# Recognition of a Nocardia recombinase domain by an antibody Fv

The target is a Nocardia protein containing a resolvase/invertase-type recombinase catalytic domain, and the sequence used here may cover only one domain of it.

Target sequence: MTSVQPLAYGYLRSDLLRDRDPNSVEQRLRTAAATLGYALGTIFYEPLPDSGTLPPAFVELVHECRRTEAHTVLTLHGHLSGMSVCCKVLEAILGGHTGATIQEIEPDE

Starting antibody Fv: VH: QITLKESGPTLVKPTQTLTLTCTFSGFSLDNSGVSVSWIRQPPGKALEWLASIYSSDGKYYNPSLKSRLTVTKDTSKNQVVLTMTNMDPVDTATYYCARAYKGIFDYWGQGTLVTVSS VL: DIQMTQSPSSLSTSVGDRVTITCRASQDVKTFFAWYQQKPGKAPKLLIYDASKLQSGVASRFSGSGSGTDFTFTISSLQPEDVATYFCQQDNLISITFGQGTKLEIK

Predicted starting complex, target first:
């Protein structure tokens, strides 16, 4: 009857989640995905990234999006910023290799 | 039918700026996941990637040449333009534009030979 | 930058023979890897993408395998029209590097 909801992935910087309940963060992404009409798959947690290279969890995200043809990635405000590769470049890499886009979930207010 | 064609000067002098235009049809650079790239091949040598531009206006450059390269697009004209400054005889090569989808070059232009000579 | 080591640099063999060409990347590129055929005076033609997937319209005698750093390209039964130079290509998502090529000839 109902078609399967399209798949989305999560991307989060572990270093920015230090003082937060991980189950709460995952539920927030899952709720946001459902509101947008997606089933949330894997959340890719980026460890502290090395300078001068692509963030390793981001590379795995790109690979998985290409493999599964998922077109949406959810993240939190600021989680793509402040790395050695700027966020616009990361968005272009993801879009160019997978067709996927990143949606930033607004902070709780 | 996807096609790409390179146009521009075939002879430039050392220190001059090369400007090449890629005119394409059969696809739009407005589509997510598509890019146009410039690749060159010196006679008898390996292919060398120069630059890529995406629908998002995201741009990548070969790090060894980045200071000399600029890539721009005009999606309404289906054109991508490469500018390369301070040309030298070692830059003599066939210059290709190619479409990339999912990081692979599935359609190539015929190429244009650019000779850099005093 | 990622270095690509392609071997052999040239190869001469007989029609019907199995041909194997290898590439090694200096860093892990997952399966972001492709193989191209180039005949003299022509643009490269894509044969294999994502390390092992055959491009539409390419003969089934061509195949690829590998992931990470070690990649293999195979022609199962060489045909006269396969005389060309073959290139591997990696895409580490921010830069693209080609192998130096393997010139394939028929004895």
């Amino acid at each position: 009857m109902t078609s399967v909801q399209p798949l989305a992935y999560g991307y989060l910087r572990s270093d920015l989640l230090r003082d937060r309940d991980p189950n709460s963060v995952e539920q927030r992404l899952r709720t946001a995905a459902a509101t947008l009409g997606y089933a949330l798959g894997t959340i890719f947690y980026e460890p502290l990234p090395d300078s001068g290279t692509l963030p390793p969890a981001f590379v795995e995200l790109v690979h998985e999006c290409r493999r599964t043809e998922a077109h949406t990635v959810l993240t939190l405000h600021g989680h793509l910023s402040g790395m050695s590769v700027c966020c616009k470049v990361l968005e272009a890499i993801l879009g160019g290799h997978t067709g996927a886009t990143i949606q930033e979930i607004e902070p709780d207010e | 039918q996807i096609t790409l064609k390179e146009s521009g000067p075939t002879l430039v002098k050392p220190t001059q700026t090369l400007t090449l235009t890629c005119t394409f049809s059969g696809f739009s650079l407005d589509n997510s996941g598509v890019s146009v790239s410039w690749i060159r091949q010196p006679p008898g040598k390996a292919l060398e990637w120069l630059a890529s531009i995406y629908s998002s206006d995201g741009k990548y450059y070969n790090p060894s040449l980045k200071s000399r390269l600029t890539v721009t697009k005009d999606t309404s004209k289906n054109q991508v333009v490469l500018t390369m400054t301070n040309m030298d005889p070692v830059d003599t090569a066939t210059y290709y534009c190619a479409r990339a989808y999912k990081g692979i070059f599935d359609y190539w232009g015929q190429g244009t030979l650019v000779t850099v000579s005093s | 930058d990622i270095q690509m080591t392609q071997s052999p640099s040239s190869l001469s063999t007989s029609v019907g023979d199995r041909v194997t060409i290898t590439c090694r990347a200096s860093q892990d590129v997952k399966t972001f890897f492709a193989w191209y055929q180039q005949k003299p005076g022509k643009a490269p033609k894509l044969l294999i993408y994502d390390a092992s997937k055959l491009q539409s319209g390419v003969a089934s005698r061509f195949s690829g395998s590998g992931s990470g750093t070690d990649f293999t390209f195979t022609i199962s039964s060489l045909q006269p029209e396969d005389v060309a130079t073959y290139f591997c290509q990696q895409d580490n998502l921010i830069s693209i590097t080609f192998g130096q090529g393997t010139k394939l000839e028929i004895k």

The site lies mainly on two helical stretches of the target. One carries Val59, Glu60, Val62, His63 and Arg66. The other runs from Lys88 to Thr98 and includes Gly95 and Gly96, whose lack of side chains leaves the backbone accessible. Loop residues Leu54, Gly99 and Ala100 and strand residue Thr101 complete the surface. Numbering is sequential along each chain and follows no antibody convention.

All structures and binding effects described here are computed predictions, and none has been measured. Each candidate is made from the best design so far and compared with it.

Candidate 1. Per the model, heavy-chain Y60D + light-chain F32V lowers binding relative to the start. Heavy-chain Tyr60, in CDR-H2, originally rests on target Val89 and Ile93, while light-chain Phe32, in CDR-L1, lies against target Val62, His63 and Arg66. The variant cannot be placed reliably on the target, so its contacts are unknown. Stripping aromatic rings from both helices plausibly costs nonpolar contact, but neither edit can be blamed alone. Both are dropped.

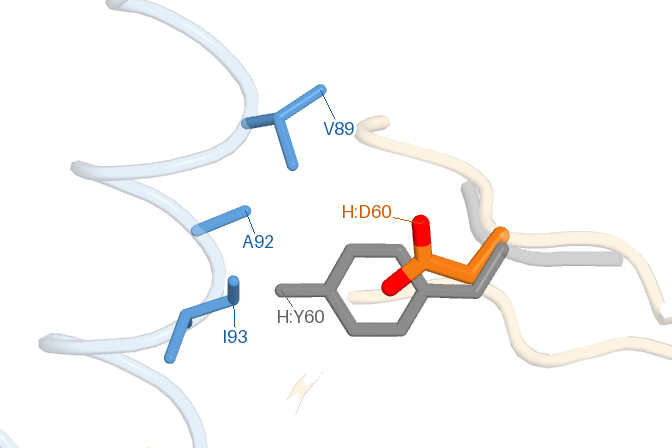
Heavy-chain Y60D, with the variant overlaid on the earlier pose, shows the old side chain in gray, the new one in orange and target Val89, Ala92 and Ile93 in blue. In every panel, a dashed line is a polar contact in that particular model; the text follows the consensus of the predictions, so the two can differ.

Candidate 2. Tighter binding is computed for heavy-chain G33A. In CDR-H1, Gly33 makes a backbone hydrogen bond with target Gly95, whereas alanine only grazes target Gly95, Gly96 and Gly99. However, the backbones of heavy-chain Ser32 and Gly103 both gain hydrogen bonds to the backbone of target Gly96. The methyl group may therefore help indirectly, by changing how the loops settle against the helix. The edit is carried forward.

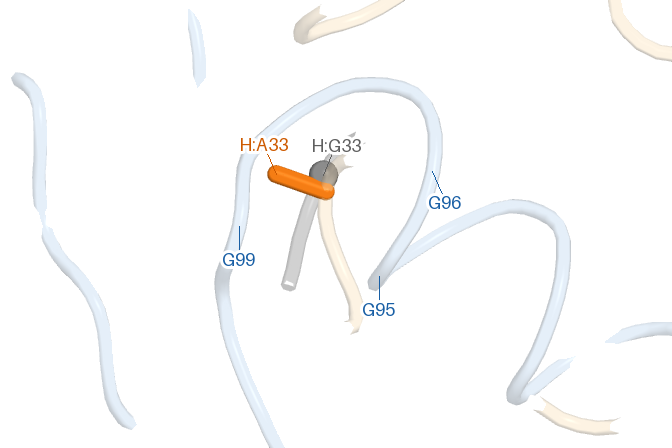
Heavy-chain G33A is shown with target Gly95, Gly96 and Gly99.

Candidate 3. Heavy-chain A33E + light-chain K30L is expected to weaken binding. Glutamate presses against target Gly99, which alanine only brushes. In CDR-L1, leucine gives up the salt bridge from Lys30 to target Glu60 and lies against target His63. A carboxylate near backbone carbonyls could be unfavorable, as could the lost ion pair, and this comparison cannot separate them. Neither edit is kept.

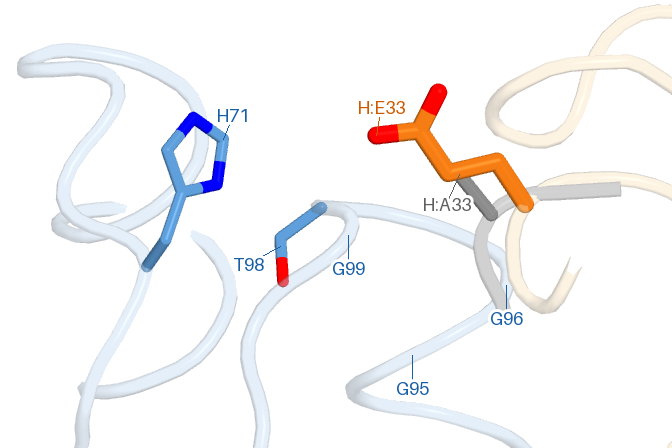
Heavy-chain A33E is shown with target His71, Gly95, Gly96, Thr98 and Gly99.

Candidate 4. In the model, heavy-chain S32R raises binding above that of the best design so far. Arginine keeps this CDR-H1 position's backbone hydrogen bond with target Gly96, bonds to the backbone of target Gly99 and lies across target Gly95, Gly99 and Thr101. A longer polar side chain appears to suit this exposed backbone, even though light-chain Asp91 stops packing against target His97. The edit is kept.

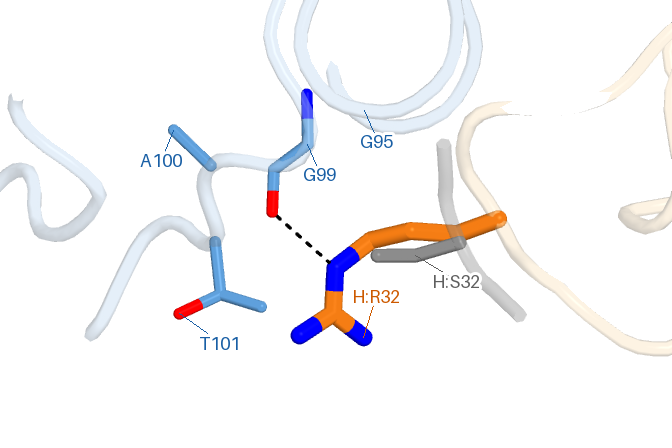
Heavy-chain S32R is shown with target Gly95, Gly99, Ala100 and Thr101.

Candidate 5. The computed result for heavy-chain Y60L is tighter binding. Tyrosine contacts target Val89 and Ile93, while leucine reaches only Val89. An aliphatic side chain is a reasonable partner for valine, but the reduced contact does not itself explain the gain. The edit is carried forward.

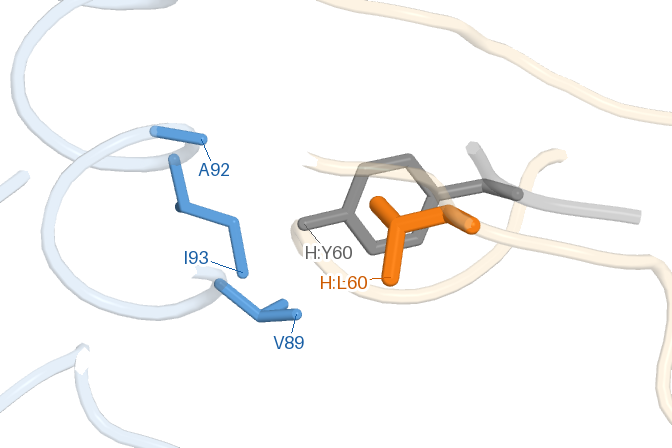
Heavy-chain Y60L is shown with target Val89, Ala92 and Ile93.

Candidate 6. Heavy-chain S56R is predicted to leave binding about the same. Ser56, in CDR-H2, skims target Lys88 and Ala92, and arginine finds no lasting partner. The long charged side chain probably remains in solvent, where it adds little. Serine stays.

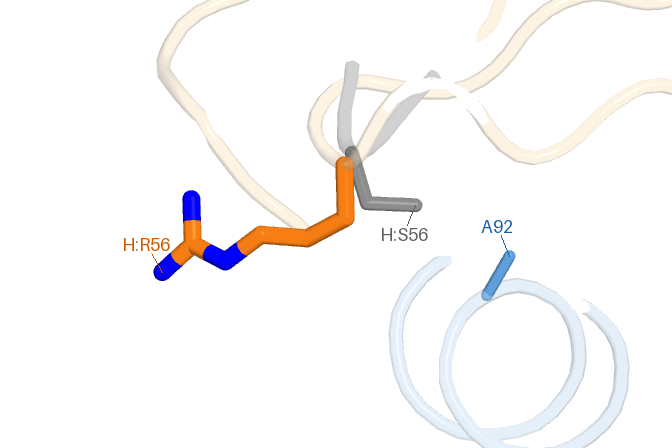
Heavy-chain S56R is shown with target Ala92.

Candidate 7. Modelled binding after light-chain I94E moves neither up nor down appreciably. Both side chains at this CDR-L3 position rest on target Leu54. The methylene groups of glutamate may stand in for isoleucine while its charge stays exposed to water. The edit is not kept.

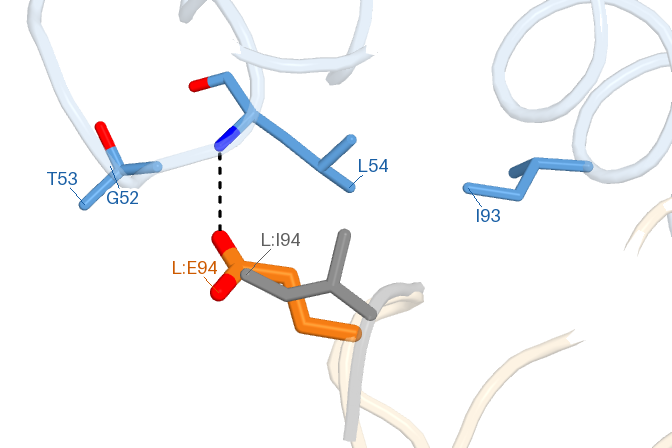
Light-chain I94E is shown with target Gly52, Thr53, Leu54 and Ile93.

Candidate 8. Essentially unaltered binding is computed for heavy-chain R32N. Asparagine loses arginine's packing against target Gly95 and Thr101, but retains the interactions with Gly96 and Gly99 and adds a hydrogen bond to the backbone of target Ala100. This suggests that engaging the target's loop matters more here than positive charge. Arginine stays.

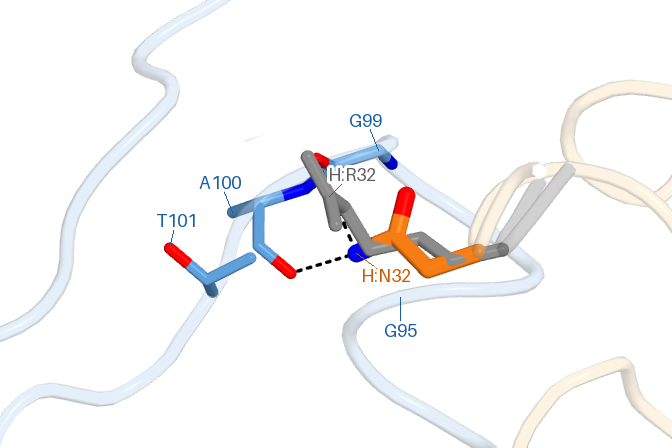
Heavy-chain R32N is shown with target Gly95, Gly99, Ala100 and Thr101.

Candidate 9. Heavy-chain G58V + K102L is expected to strengthen binding. In CDR-H2, Gly58 scarcely reaches target Lys88 and Ala92, whereas valine sits against both and against Val89. In CDR-H3, Leu102 preserves the hydrogen bonds that the lysine backbone makes to target Arg66 and Gly96, and adds packing against target His97 and Thr98. Each edit brings nonpolar surface onto the same helical stretch, a likely source of the gain, though their shares are unknown. Both are carried forward.

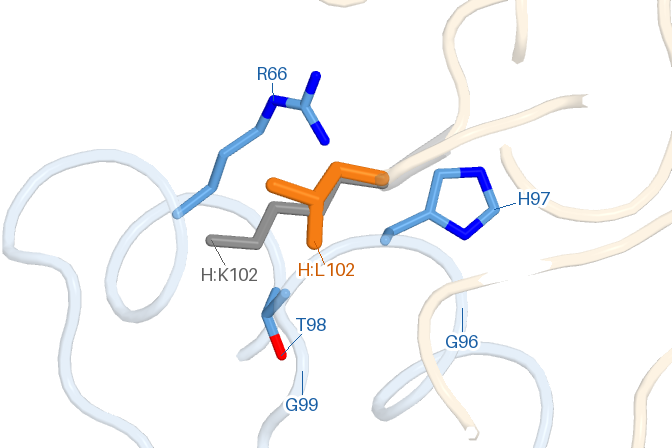
Heavy-chain K102L is shown with target Arg66, Gly96, His97, Thr98 and Gly99.

Candidate 10. Per the model, light-chain F32I holds binding roughly level with the best design so far. Isoleucine loses phenylalanine's contact with target Val62 but still meets His63 and Arg66. A bulky aliphatic group seems able to replace the ring here. Phenylalanine is retained.

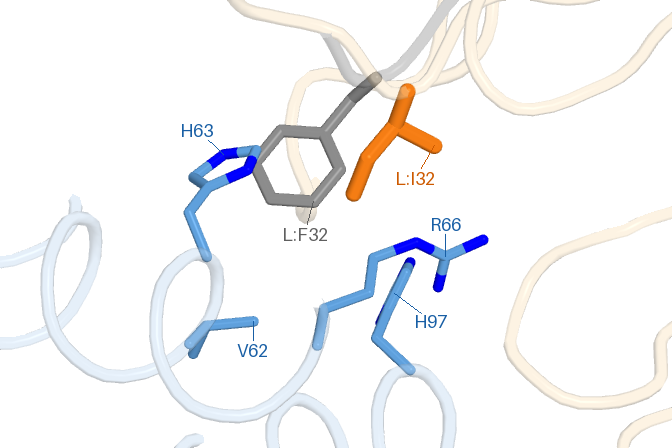
Light-chain F32I is shown with target Val62, His63, Arg66 and His97.

Candidate 11. The computation for light-chain K30I gives little change in binding. Lys30 pairs with target Glu60 and leans on target His63, while isoleucine holds no persistent contact. Light-chain Phe32 meanwhile gains contact with target His97. Either this compensates, or the salt bridge is worth little, as is common for ion pairs exposed to water. The edit is dropped.

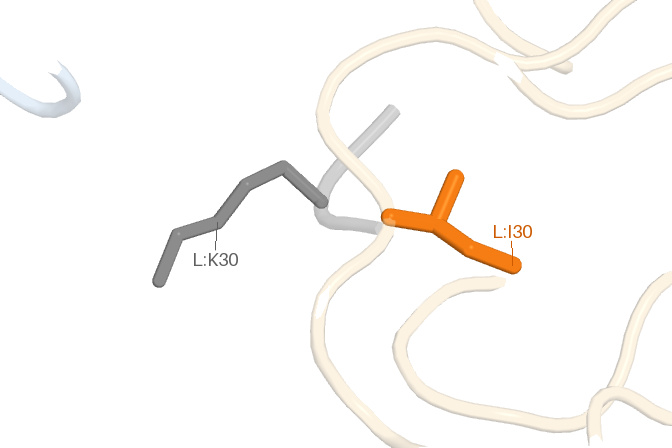
Light-chain K30I is shown with the old binder overlaid on the new pose and no target residue near enough to draw.

Candidate 12. Heavy-chain G103D is predicted to leave binding much as it is. Aspartate keeps this CDR-H3 position's backbone bond with target Gly96, packs against Gly96 and His97, and hydrogen-bonds to the backbone and side chain of His97. Light-chain Phe32 also reaches target His97. The added contacts bring no predicted advantage, perhaps because removing water from a carboxylate offsets them. Glycine stays.

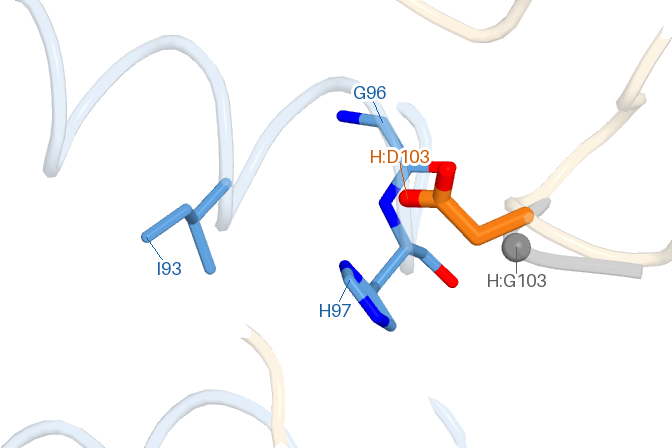
Heavy-chain G103D is shown with target Ile93, Gly96 and His97.

Candidate 13. Modelled binding after light-chain K30L alone stays about level. Leucine keeps the contact with target His63 without the salt bridge to Glu60, and heavy-chain Ile104 comes to rest on target Arg66. The ion pair again looks dispensable. This points to heavy-chain A33E as the likelier liability in candidate 3, although the surrounding design has since changed. Lysine is retained.

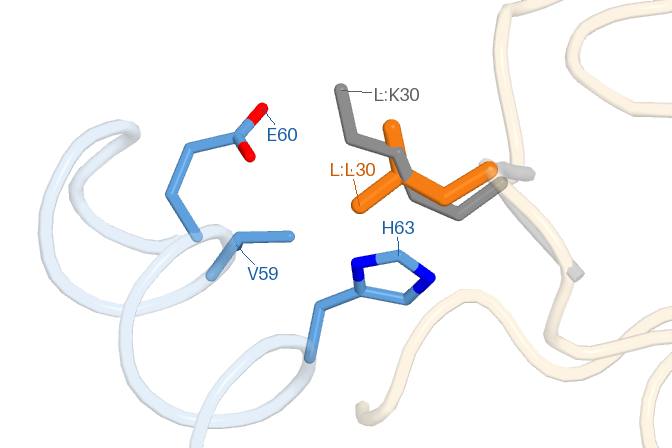
Light-chain K30L is shown with target Val59, Glu60 and His63.

Candidate 14. Nearly unchanged binding is computed for heavy-chain L60A + G103M. Leu60 by now only brushes target Val89, and alanine has no stable contact. Met103 keeps the backbone bond with target Gly96 and adds packing against His97. The edits may each be neutral or may cancel, and neither is kept.

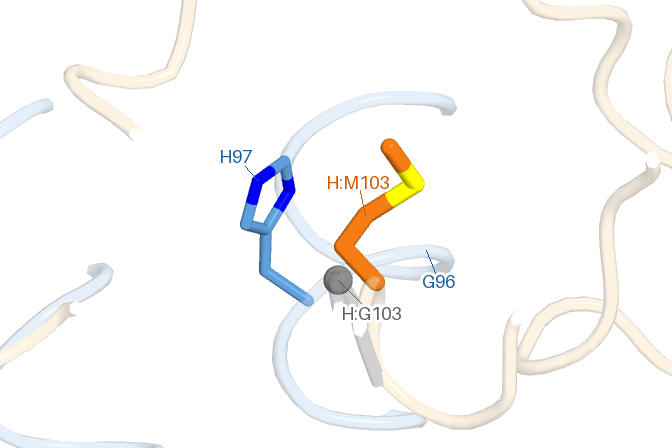
Heavy-chain G103M is shown with target Gly96 and His97.

Candidate 15. Heavy-chain G103Q is expected to make little difference to binding. Glutamine adds contact with target His97, as does light-chain Phe32. The backbone bond to target Gly96 persists with glycine, aspartate, methionine and glutamine alike, suggesting that the position contributes mainly through its main chain. Glycine stays.

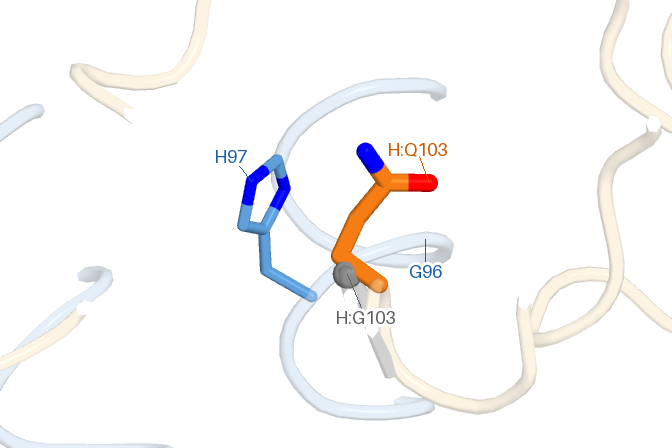
Heavy-chain G103Q is shown with target Gly96 and His97.

Candidate 16. In the model, light-chain T31H + D50W shifts binding in neither direction. In CDR-L1, histidine hydrogen-bonds to target His63 as threonine does, and also packs against it. In CDR-L2, tryptophan trades the salt bridge from Asp50 to target Arg66 for contact across target His63, Arg66 and Arg67. Heavy-chain Leu102 also exchanges its backbone bond to target Arg66 for packing. Broader surface contact may balance the lost polar interactions. Neither edit is kept.

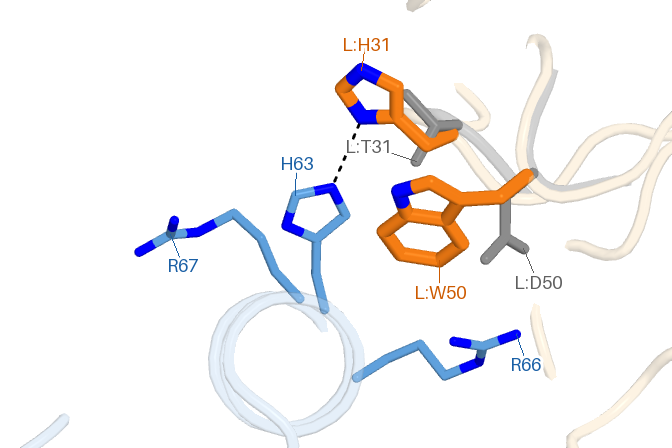
Light-chain T31H + D50W is shown with target His63, Arg66 and Arg67.

Candidate 17. The computed result for light-chain D91T is similar binding. Asp91, in CDR-L3, hydrogen-bonds to target His97 and lies against it, while threonine makes only glancing contact. The aspartate's interaction apparently yields little net benefit, possibly because it replaces equally good bonds to water. Aspartate stays.

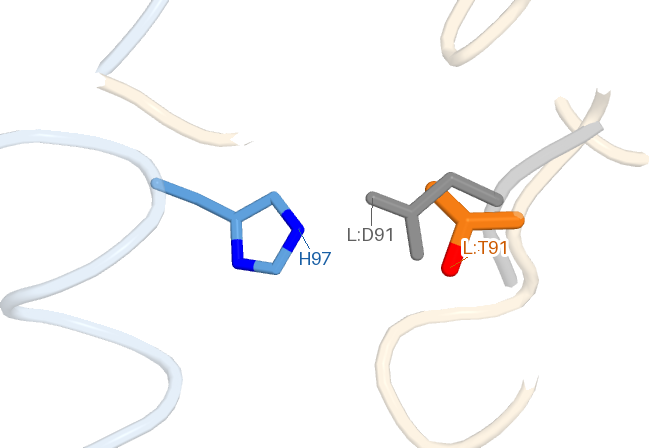
Light-chain D91T is shown with target His97.

Candidate 18. Heavy-chain A33P is predicted to leave binding essentially unchanged. Like alanine, proline sits lightly beside target Gly95, Gly96 and Gly99, but heavy-chain Arg32 loses its backbone bond with Gly96. A compact nonpolar residue seems acceptable here, and proline's rigidity may offset the lost bond. Alanine is retained.

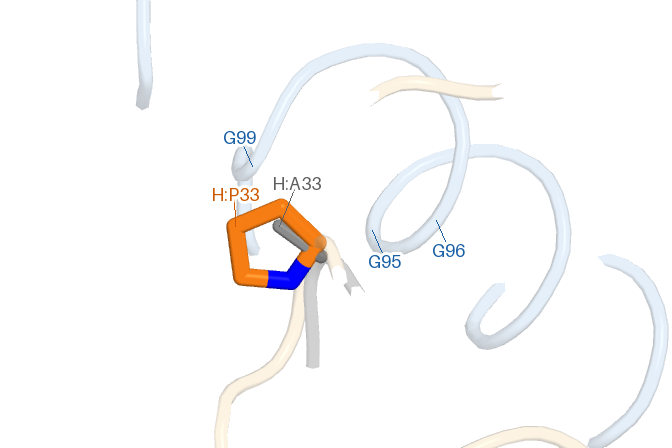
Heavy-chain A33P is shown with target Gly95, Gly96 and Gly99.

The best design overall is candidate 9, which carries heavy-chain S32R + G33A + G58V + Y60L + K102L and the starting light chain. Its interface is modelled with confidence, and its predicted binding is far better than that of the start.

Final sequence: VH: QITLKESGPTLVKPTQTLTLTCTFSGFSLDNRAVSVSWIRQPPGKALEWLASIYSSDVKLYNPSLKSRLTVTKDTSKNQVVLTMTNMDPVDTATYYCARAYLGIFDYWGQGTLVTVSS VL: DIQMTQSPSSLSTSVGDRVTITCRASQDVKTFFAWYQQKPGKAPKLLIYDASKLQSGVASRFSGSGSGTDFTFTISSLQPEDVATYFCQQDNLISITFGQGTKLEIK

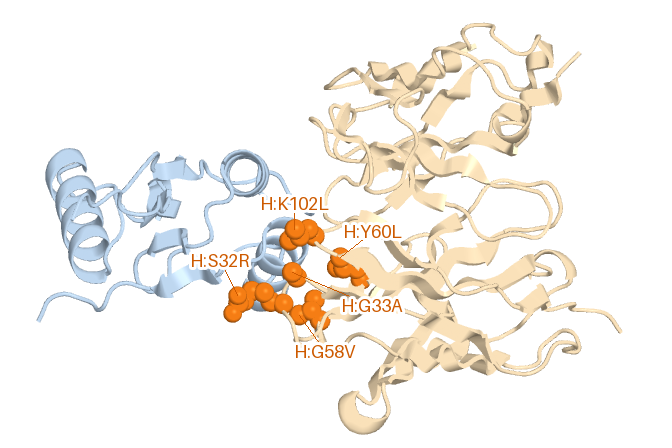
The whole final complex is shown with the target in pale blue, the binder in pale orange and the side chains that differ from the start as orange spheres.

The predictions favor a binder that meets the target's backbone around Gly96 with backbone of its own, here from heavy-chain positions 32, 102 and 103. Heavy-chain position 32 suits a polar side chain that reaches the target's Gly99 loop, either arginine or asparagine, and position 33 suits compact alanine or proline. Along the adjoining helix, heavy-chain Val58 and Leu102 are favored as a pair, and leucine is preferred to tyrosine at position 60. Heavy-chain Tyr54 covers target Ala92 and Gly96, while light-chain Leu93 lies among target Leu54, Val59, Val62, Ile93 and His97, although no edit tests either residue.

On the helix bearing target His63 and Arg66, the predictions are more permissive. Light-chain position 32 accepts phenylalanine or isoleucine, and the salt bridges from light-chain Lys30 and Asp50 can each give way where other packing appears. They offer no reward for enlarging heavy-chain positions 56 or 103. The changes to avoid are acidic residues at heavy-chain positions 33 and 60 and a side chain as small as valine at light-chain position 32, with the caution that each is predicted to weaken binding only as part of a paired edit.